Fitting an antibody to a carboxymuconolactone decarboxylase-like domain

A protein surface that mixes charged and oily side chains poses an awkward chemical problem. Covering the oily ones releases water favorably, but covering a charge or a polar group is costly unless the binder supplies a partner for it. The largely helical site considered here, on a bacterial carboxymuconolactone decarboxylase-like domain-containing protein, has both kinds close together. All the structures and binding effects that follow are computed rather than measured, and they may be mistaken.

The target sequence is: MGEQTALNQKRMELLKKFRSAAPDFMAAEFGVLQKVYSEGALAVKVKRLMSLAIALRAGCINCILSQTQYALDAGATREEILETIEVVVAMSGTTGIAESLRVIEYLDEQGKL

The starting antibody Fv is: VH: DVQLQESGPSLVKPSQTLSLTCSVTGDSITIDLLSWIRKFPGNRLEYMGYVDTSGGRNYNPSLKSRISITRDTSKNQYYLDLNSVTTEDTATYYCANLLLGYWGQGTLVTVSA VL: DIVLTQSPATLSVTPGNSVSLSCRASQSTEYLFHWYQQKSHESPRLLIKADTQRVSGIPSRFSGSGSGTDFTLSINSVETEDFGMYFCQQEGPTRSTFGGGTKLEIK

This is the structural model for those sequences.
């Protein structure tokens, strides 16, 4: 199992534990996510790519991995993910490149680079 | 408390559109998300999709080309339209809010020539 | 989507005996897993939420166990009112999936 894939599996495990430990609070937070990530004026795919860009700008490892996978799940192509990274680099320079290497490795591990 | 009630025809002919209404009644509670779920003969449940109070929606991909879930906020009603039905669409149809645990009583719709 | 496989499809039991119902998910997720009971002519009733947590008001003879991909609903000392259908549900990011159900019937 690749390194980024293993980190994402750990994230999933721990997030489920958090949801179980604080079910009422996390159910409310989950409800917000369901409202945000529904088809509306923006397609869900577009919203997931926006979320990936925000995660890359923040440098949040767990967020980068989850939003990359959520973008793939929403039908984002390799090309769309790479263009999203280009936007991040335009706004963030070398830091954007460095953070985006995690996306590159994750996609390579999934056979989607 | 909140009550959900499905209504609509119990018999629909193949190739026609199945149309159901979910009426929401009760005190003070707002249904954030309204889902449609169906139970086939043989007791299998299938999640069909949802609509939220802002008109955002998510549909089961297996139904995506045939399904529409809409709402009329002035009547506190939600609608399911399923196009081009076949006998395989015979099921008991429920409206529900799964986060709050509210389910309608269900309505049996038979698709038959 | 996550596929949920419930087994057995039918389980016959004499009241007073204990049973276990199985639900297997095709992969693990970061979302919650639930168990429902549905008696004839009724809507589904939530029994166990968040993998293993018995819902308030549900008798203590019901318990949930398991994690990851393998989940079990146990009923100690089955009572006559327990007969009916049992479903597992896996939450996803936007929609849920359900298992095919286990019918619990009198032996």
């Amino acid at each position: 199992m690749g390194e980024q894939t293993a980190l994402n599996q750990k994230r999933m495990e721990l997030l489920k534990k958090f949801r179980s430990a604080a079910p009422d609070f996390m159910a409310a937070e989950f409800g917000v996510l369901q409202k945000v990530y529904s088809e509306g004026a923006l397609a869900v795919k577009v919203k997931r790519l926006m979320s990936l860009a925000i995660a890359l700008r923040a440098g949040c490892i767990n967020c980068i991995l989850s939003q990359t996978q959520y973008a793939l799940d929403a039908g984002a192509t390799r090309e769309e993910i790479l263009e999203t990274i280009e936007v991040v680099v335009a706004m963030s320079g070398t830091t954007g490149i460095a953070e985006s290497l995690r996306v590159i490795e994750y996609l390579d591990e999934q056979g989607k680079l | 408390d909140v009550q959900l009630q499905e209504s609509g025809p119990s018999l629909v002919k193949p190739s026609q559109t199945l149309s159901l209404t979910c009426s929401v009644t009760g005190d003070s509670i707002t249904i954030d998300l309204l889902s449609w779920i169906r139970k086939f003969p043989g007791n299998r449940l299938e999640y069909m999709g949802y609509v939220d109070t802002s008109g955002g929606r998510n549909y089961n991909p297996s139904l995506k080309s045939r399904i529409s879930i809409t709402r009329d906020t002035s009547k506190n009603q939600y609608y399911l339209d399923l196009n081009s039905v076949t006998t395989e669409d015979t099921a008991t149809y429920y409206c529900a809010n799964l986060l709050l645990g509210y389910w309608g009583q269900g309505t049996l719709v038979t698709v038959s020539a | 989507d996550i596929v949920l496989t419930q087994s057995p499809a039918t389980l016959s039991v004499t009241p007073g005996n204990s049973v276990s119902l199985s639900c297997r998910a095709s992969q693990s997720t970061e979302y919650l897993f639930h168990w429902y009971q549905q008696k004839s002519h009724e809507s589904p009733r939530l029994l166990i939420k968040a993998d293993t947590q018995r819902v308030s008001g549900i008798p203590s003879r019901f318990s949930g166990s398991g994690s990851g991909t393998d989940f079990t609903l146990s009923i100690n000392s089955v009572e006559t009112e327990d007969f009916g259908m049992y479903f597992c549900q896996q939450e996803g990011p936007t929609r849920s999936t359900f298992g095919g159900g286990t019918k619990l019937e009198i032996k």

Numbering runs sequentially along each chain and follows no antibody scheme. Binder residues are labeled heavy or light, and all others belong to the target. Each variant is compared with the parent sequence, meaning the best design up to that point.

At the start, the light chain's first binding loop, CDR-L1, lies against Arg11, Met12, Leu15, Arg19 and Tyr70. The heavy chain's CDR-H2 follows the stretch from Gln34 to Glu39, and both chains reach Phe30.

Given light E30W, the first variant is expected to fall short of the parent sequence in binding the target. Light Glu30 forms a salt bridge with Arg11, hydrogen bonds to Tyr70 and, through its own backbone, to Arg19, and rests against Met12 and Leu15. With tryptophan there, the complex cannot be modeled reliably. A bulky, uncharged indole plausibly has no way to replace the carboxylate's polar interactions.

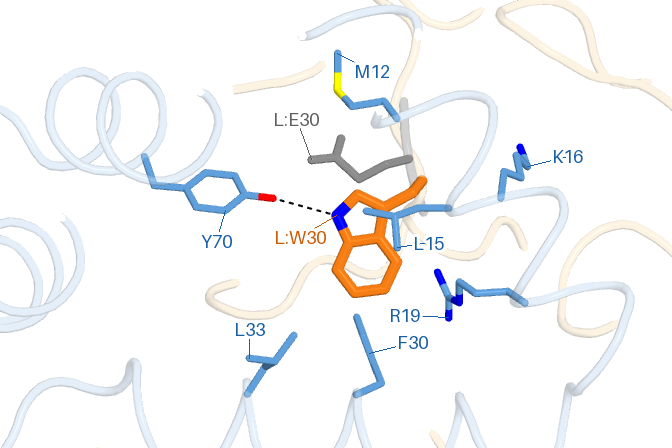
Light E30W near Met12, Leu15, Arg19 and Tyr70, with the old side chain gray, the new one orange and target residues blue, as in all the close-ups. Dashes in these pictures mark polar contacts in a single prediction; the text follows the consensus of the predictions, so the two can differ.

The heavy G56N/L99N variant is predicted to bind less strongly. In the parent, heavy Gly56 only skims Ser38 and Glu39, while heavy Leu99 lies against Phe30. No dependable binding geometry emerges for the variant. Trading an oily neighbor of that ring for an amide could be the cost, but so could losing a flexible loop glycine.

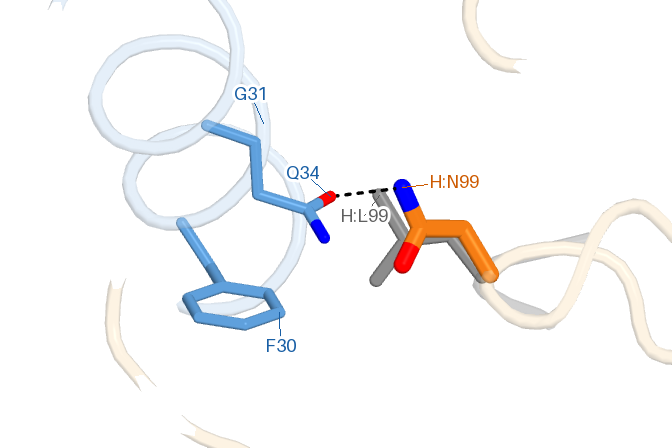
Heavy L99N beside Phe30, Gly31 and Gln34.

Owing to heavy N58Y, the complex is predicted to weaken. Heavy Asn58 hydrogen bonds to the backbone of Tyr37 and sits against Ser38. The variant's placement is too uncertain to read, but a tyrosine ring likely cannot put a polar group where the short amide does.

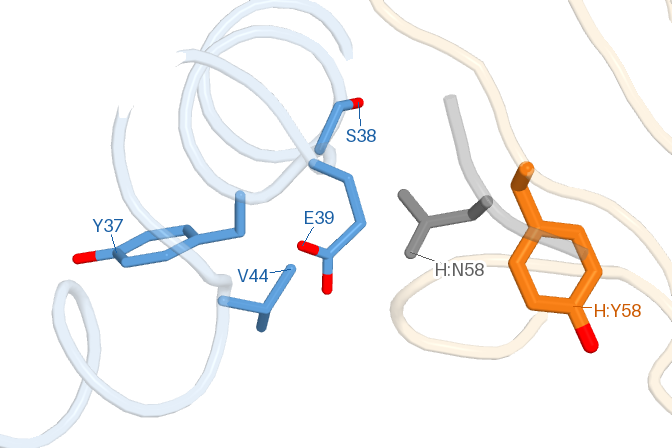
Heavy N58Y with Tyr37, Ser38, Glu39 and Val44.

Heavy Y50P/R57L seems to hurt predicted binding. Heavy Tyr50 hydrogen bonds to the Gln34 backbone and touches Ser38, and heavy Arg57 pairs backbone to backbone with Glu39. Again there is no trustworthy model of the complex. Leucine could in principle keep a backbone bond, whereas proline removes the tyrosine hydroxyl and may distort the strand, though the two effects are not separated. The starting sequence remains the parent.

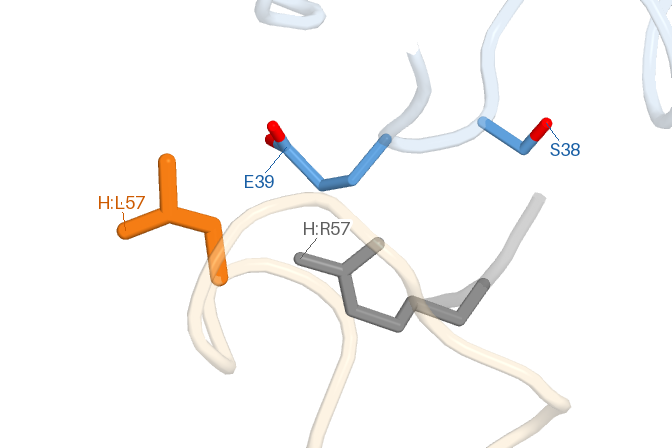
Heavy R57L near Ser38 and Glu39, with the variant laid onto the earlier design's pose.

Given light S28N/E30D, the next variant is expected to surpass the parent in binding. Light Asn28 settles against Met12, which serine hardly reached. Light Asp30 keeps the glutamate's interactions and also nestles against Tyr70, so a shorter acid may let the loop sit closer. Nearby, light Asp51 gains a salt bridge with Arg19, light Glu91 bonds to Gln34, and light Leu32 meets Phe30 as heavy Leu99 and light Tyr31 leave it. Both mutations are carried forward.

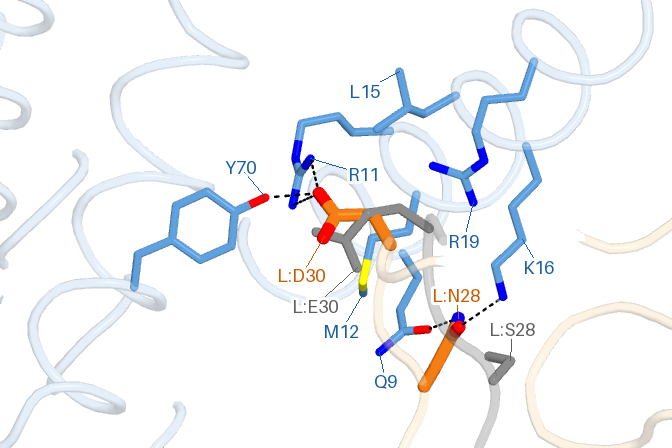
Light S28N/E30D among Gln9, Arg11, Met12, Leu15, Arg19 and Tyr70.

The variant combining heavy L99D with light P93L is expected to bind less strongly. Heavy position 99 only grazes Gln34 before and after. Light Leu93 retains the proline's contacts with Phe30 and Leu33 and adds Gln34, while light Thr94 slips off Tyr37. Even new salt bridges from heavy Asp32 and Asp52 to Lys35 do not compensate. The cost may come from an unpartnered charge or from losing proline's rigidity.

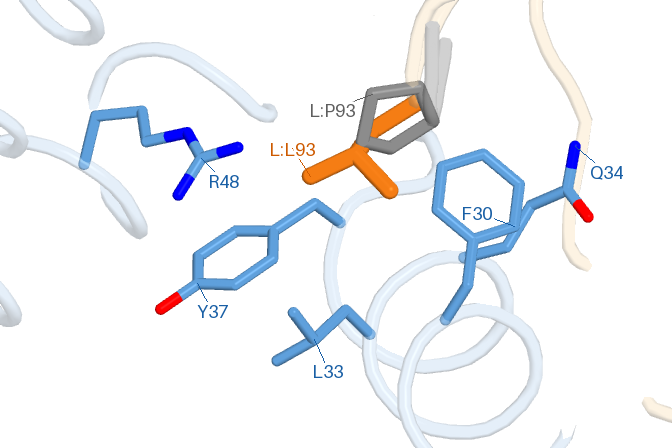
Light P93L with Phe30, Leu33, Gln34 and Tyr37.

Owing to heavy G55N with light D30E, the modeled complex weakens. Heavy position 55 stays at the fringe of Glu39, and light Glu30 makes the same contacts as aspartate. Elsewhere, heavy Asp32 pairs with Lys35 and light Thr94 loses Val44. These small shifts do not readily explain the result.

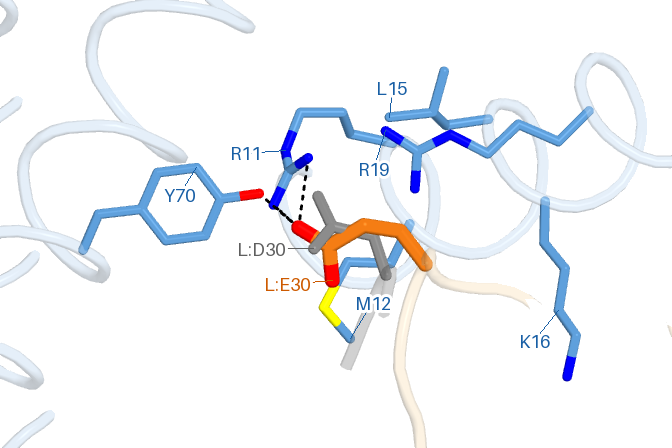
Light D30E with Arg11, Met12, Leu15, Arg19 and Tyr70.

Heavy L33V/D52H seems to help predicted binding greatly. Heavy Val33 touches Gln34 just as leucine did. Heavy Asp52, by now only loosely near Lys35 and Ser38, gives way to a histidine that lies against Lys35. Heavy Ser54 joins it there, light Pro93 reaches Gln34, and the light Gly68 backbone bonds to Glu13. Lysine has a long hydrocarbon stem, and a ring alongside it may be worth more than a poorly engaged acid. The credit belongs to the pair, and both enter the parent sequence.

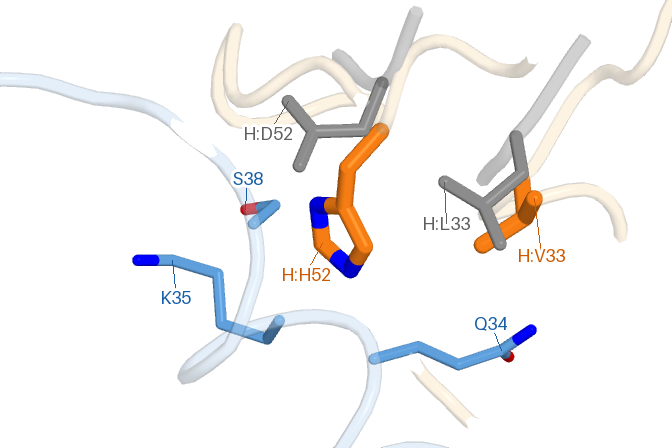
Heavy L33V/D52H beside Gln34, Lys35 and Ser38.

Given heavy Y50F/R57G with light G92E/P93G, the variant is expected to fall far short of the parent. Heavy Phe50 still touches Ser38 but has no hydroxyl for the Gln34 backbone, while heavy Gly57 keeps the backbone bond to Glu39. Light Glu92 finds no lasting partner, and light Gly93 gives up the proline's fit against Phe30, Leu33 and Gln34. Losing a hydrogen bond and a nonpolar contact surface while loosening two loops could account for the large drop.

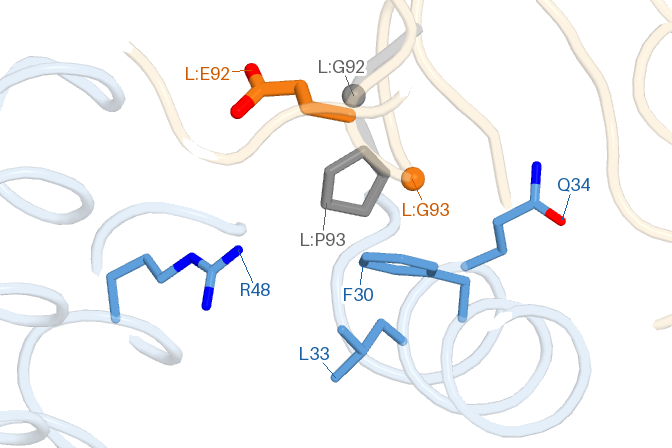
Light G92E/P93G near Phe30, Leu33 and Gln34.

The light E91Q variant is predicted to bind more strongly. Both side chains lie against Phe30, and the only new contact is between light Gln53 and Pro23. Glutamine keeps the shape of glutamate without the charge, so it is likely cheaper to shield from water beside an aromatic ring. This mutation, tested alone, is kept.

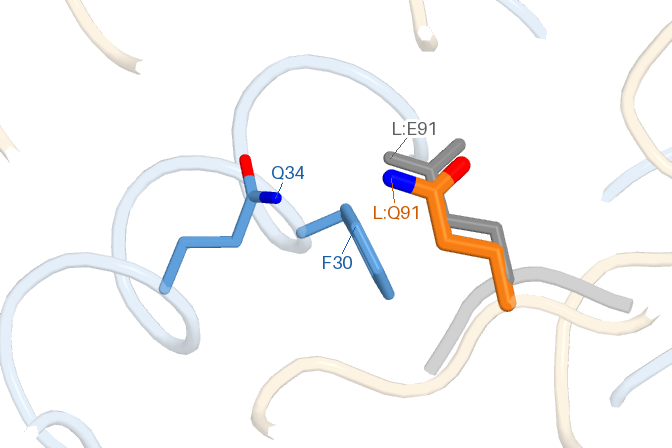
Light E91Q next to Phe30 and Gln34.

Owing to light D30E/L32I, the complex is predicted to weaken. Light Glu30 again reproduces the aspartate's contacts. Light Ile32 stays against Arg19 but exchanges Phe30 for Met26, and the light Asp51 salt bridge moves from Arg19 to Lys16. Either the longer acid or isoleucine's different branching may disturb the loop's fit.

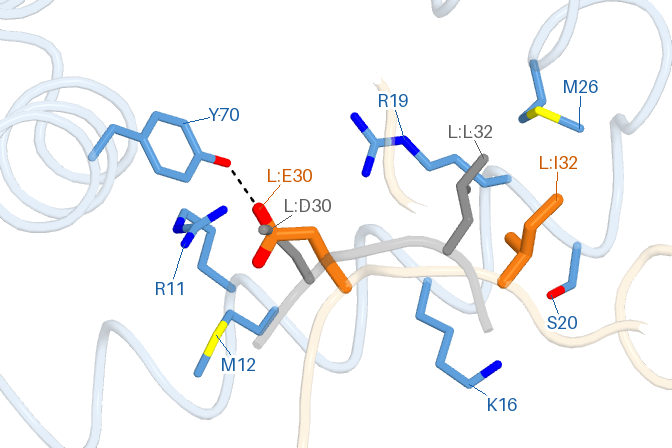
Light D30E/L32I with Arg11, Lys16, Arg19, Met26 and Tyr70.

Heavy G56N with light T29W/D30Y/Q91W seems to hurt predicted binding severely. Heavy Asn56 gains hydrogen bonds to Ser38 and the Lys35 backbone, light Trp91 covers Phe30 and Gln34, and light Trp29 remains peripheral. But light Tyr30 loses the aspartate's whole network, including Arg11 and Tyr70. The antibody shifts on the target, pulling heavy Asn58 away from Tyr37 and Ser38 and light Pro93 away from Phe30. The new contacts apparently cannot replace the ones they displace.

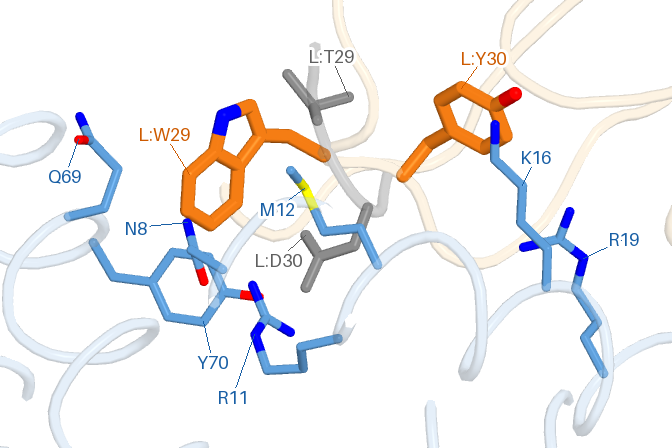
Light T29W/D30Y near Arg11, Met12, Lys16, Arg19 and Tyr70.

Given heavy V33L/N58H/L99Y with light D51Q, binding is expected to fall well below the parent's. Heavy Leu33 still meets Gln34, and heavy Tyr99 adds Ala27 to the Phe30 contact that leucine has regained in this parent. However, heavy His58 drops the bond to the Tyr37 backbone, and neutral light Gln51 loses the salt bridge with Arg19. The histidine echoes the earlier tyrosine at heavy 58, suggesting that rings suit this position poorly, though the other mutations may share the blame.

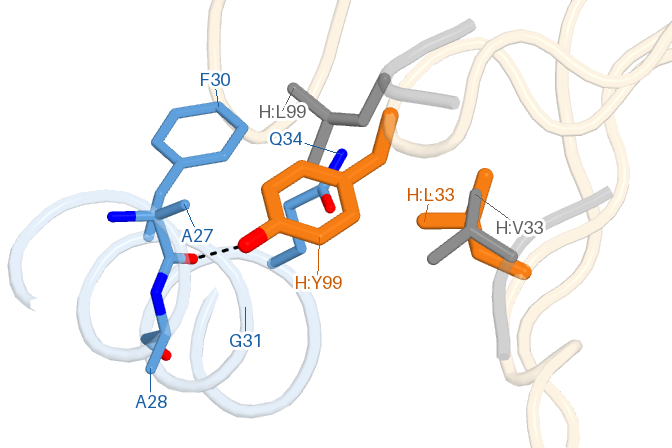
Heavy V33L/L99Y with Ala27, Phe30, Gly31 and Gln34.

The light T29S/Y31F/G92L/T94S variant is expected to bind more strongly. Light Ser29 and Leu92 make only glancing contact, like the residues they replace, and light Ser94 preserves threonine's bond to the Tyr37 backbone. Light Phe31 now bonds to Arg19 through its own backbone, and light Asn28 bonds to Gln9, although light Asp30 leaves Met12 and light Asp51 releases Arg19. The contacts give no clear cause, and the gain may lie in how the loops settle. All four mutations pass into the parent.

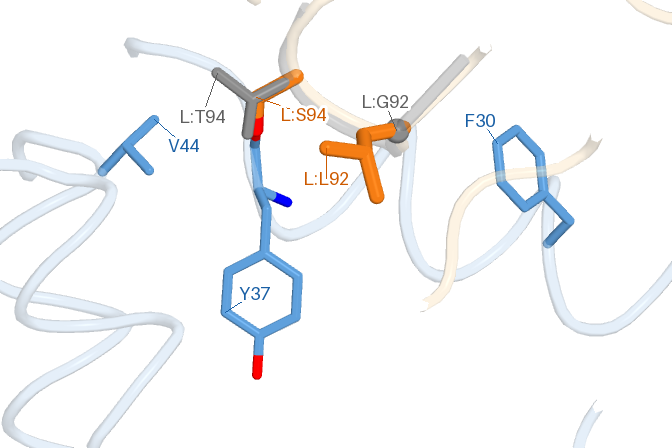
Light G92L/T94S near Phe30, Tyr37 and Val44.

Owing to light D30E/L32N, the modeled complex weakens sharply. Light Glu30 holds Arg11 and Tyr70 but trades Leu15 for Met12 and loses its backbone bond to Arg19. Light Asn32 hydrogen bonds to Arg19 yet abandons Phe30, and light Ser94 lets go of Tyr37. As with isoleucine, replacing light Leu32 costs the Phe30 contact, though both replacements arrive together with glutamate at light 30.

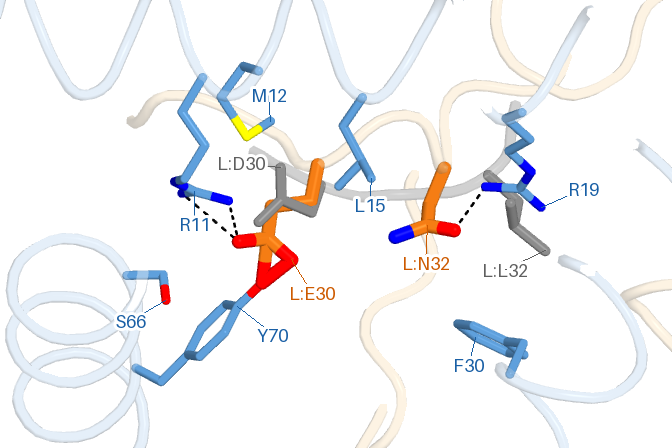
Light D30E/L32N among Arg11, Leu15, Arg19, Phe30 and Tyr70.

Light D30Q seems to hurt predicted binding. Light Gln30 still hydrogen bonds to Tyr70 and touches Met12 and Leu15, but the Arg11 salt bridge becomes a plain hydrogen bond and the backbone bond to Arg19 disappears. Light Asp51 recovers Arg19 without making up the difference. Since glutamine is both neutral and longer, charge and reach may each matter, and aspartate stays.

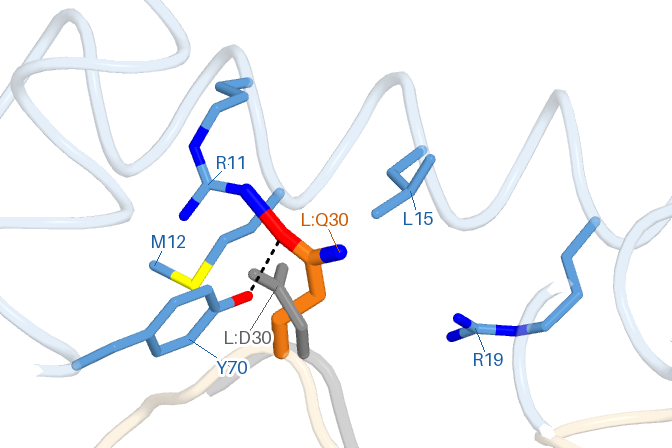
Light D30Q with Arg11, Met12, Leu15, Arg19 and Tyr70.

The best design overall carries heavy L33V/D52H and light S28N/T29S/E30D/Y31F/E91Q/G92L/T94S. It is predicted to bind far better than the start, with a confidently modeled interface.

The final sequence is: VH: DVQLQESGPSLVKPSQTLSLTCSVTGDSITIDVLSWIRKFPGNRLEYMGYVHTSGGRNYNPSLKSRISITRDTSKNQYYLDLNSVTTEDTATYYCANLLLGYWGQGTLVTVSA VL: DIVLTQSPATLSVTPGNSVSLSCRASQNSDFLFHWYQQKSHESPRLLIKADTQRVSGIPSRFSGSGSGTDFTLSINSVETEDFGMYFCQQQLPSRSTFGGGTKLEIK

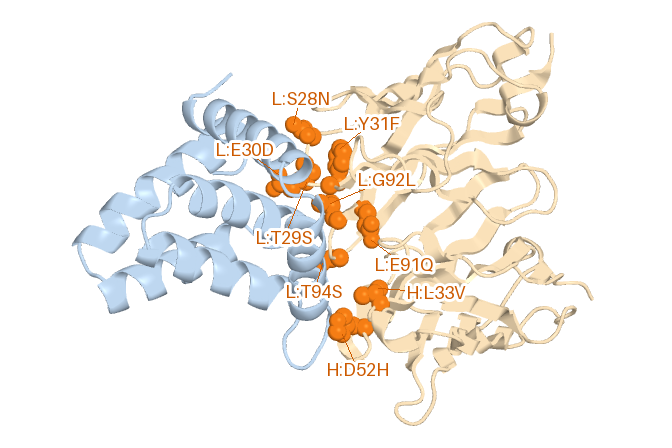
The whole final complex, with the target pale blue, the binder pale orange and side chains that differ from the start as orange spheres.

For this target, the predictions favor an acid at light 30 to meet Arg11 and Tyr70, most likely aspartate, although it is never compared with glutamate in isolation. Around Phe30 they favor uncharged side chains: glutamine at light 91, leucine at light 32 and heavy 99, and proline at light 93. Along Gln34 to Glu39, they favor groups that bond to the target's backbone, namely the heavy Tyr50 hydroxyl, the heavy Asn58 amide, a small hydroxyl at light 94 and the main chain of heavy 57. Histidine at heavy 52 beside Lys35, paired with valine at heavy 33, gives the largest predicted step forward.

The predictions discourage rings at light 30 and heavy 58, acids next to Phe30, and stripping the proline from light 93. They also caution against chasing extra contacts, since new salt bridges and larger side chains repeatedly appear in variants that are expected to bind less well.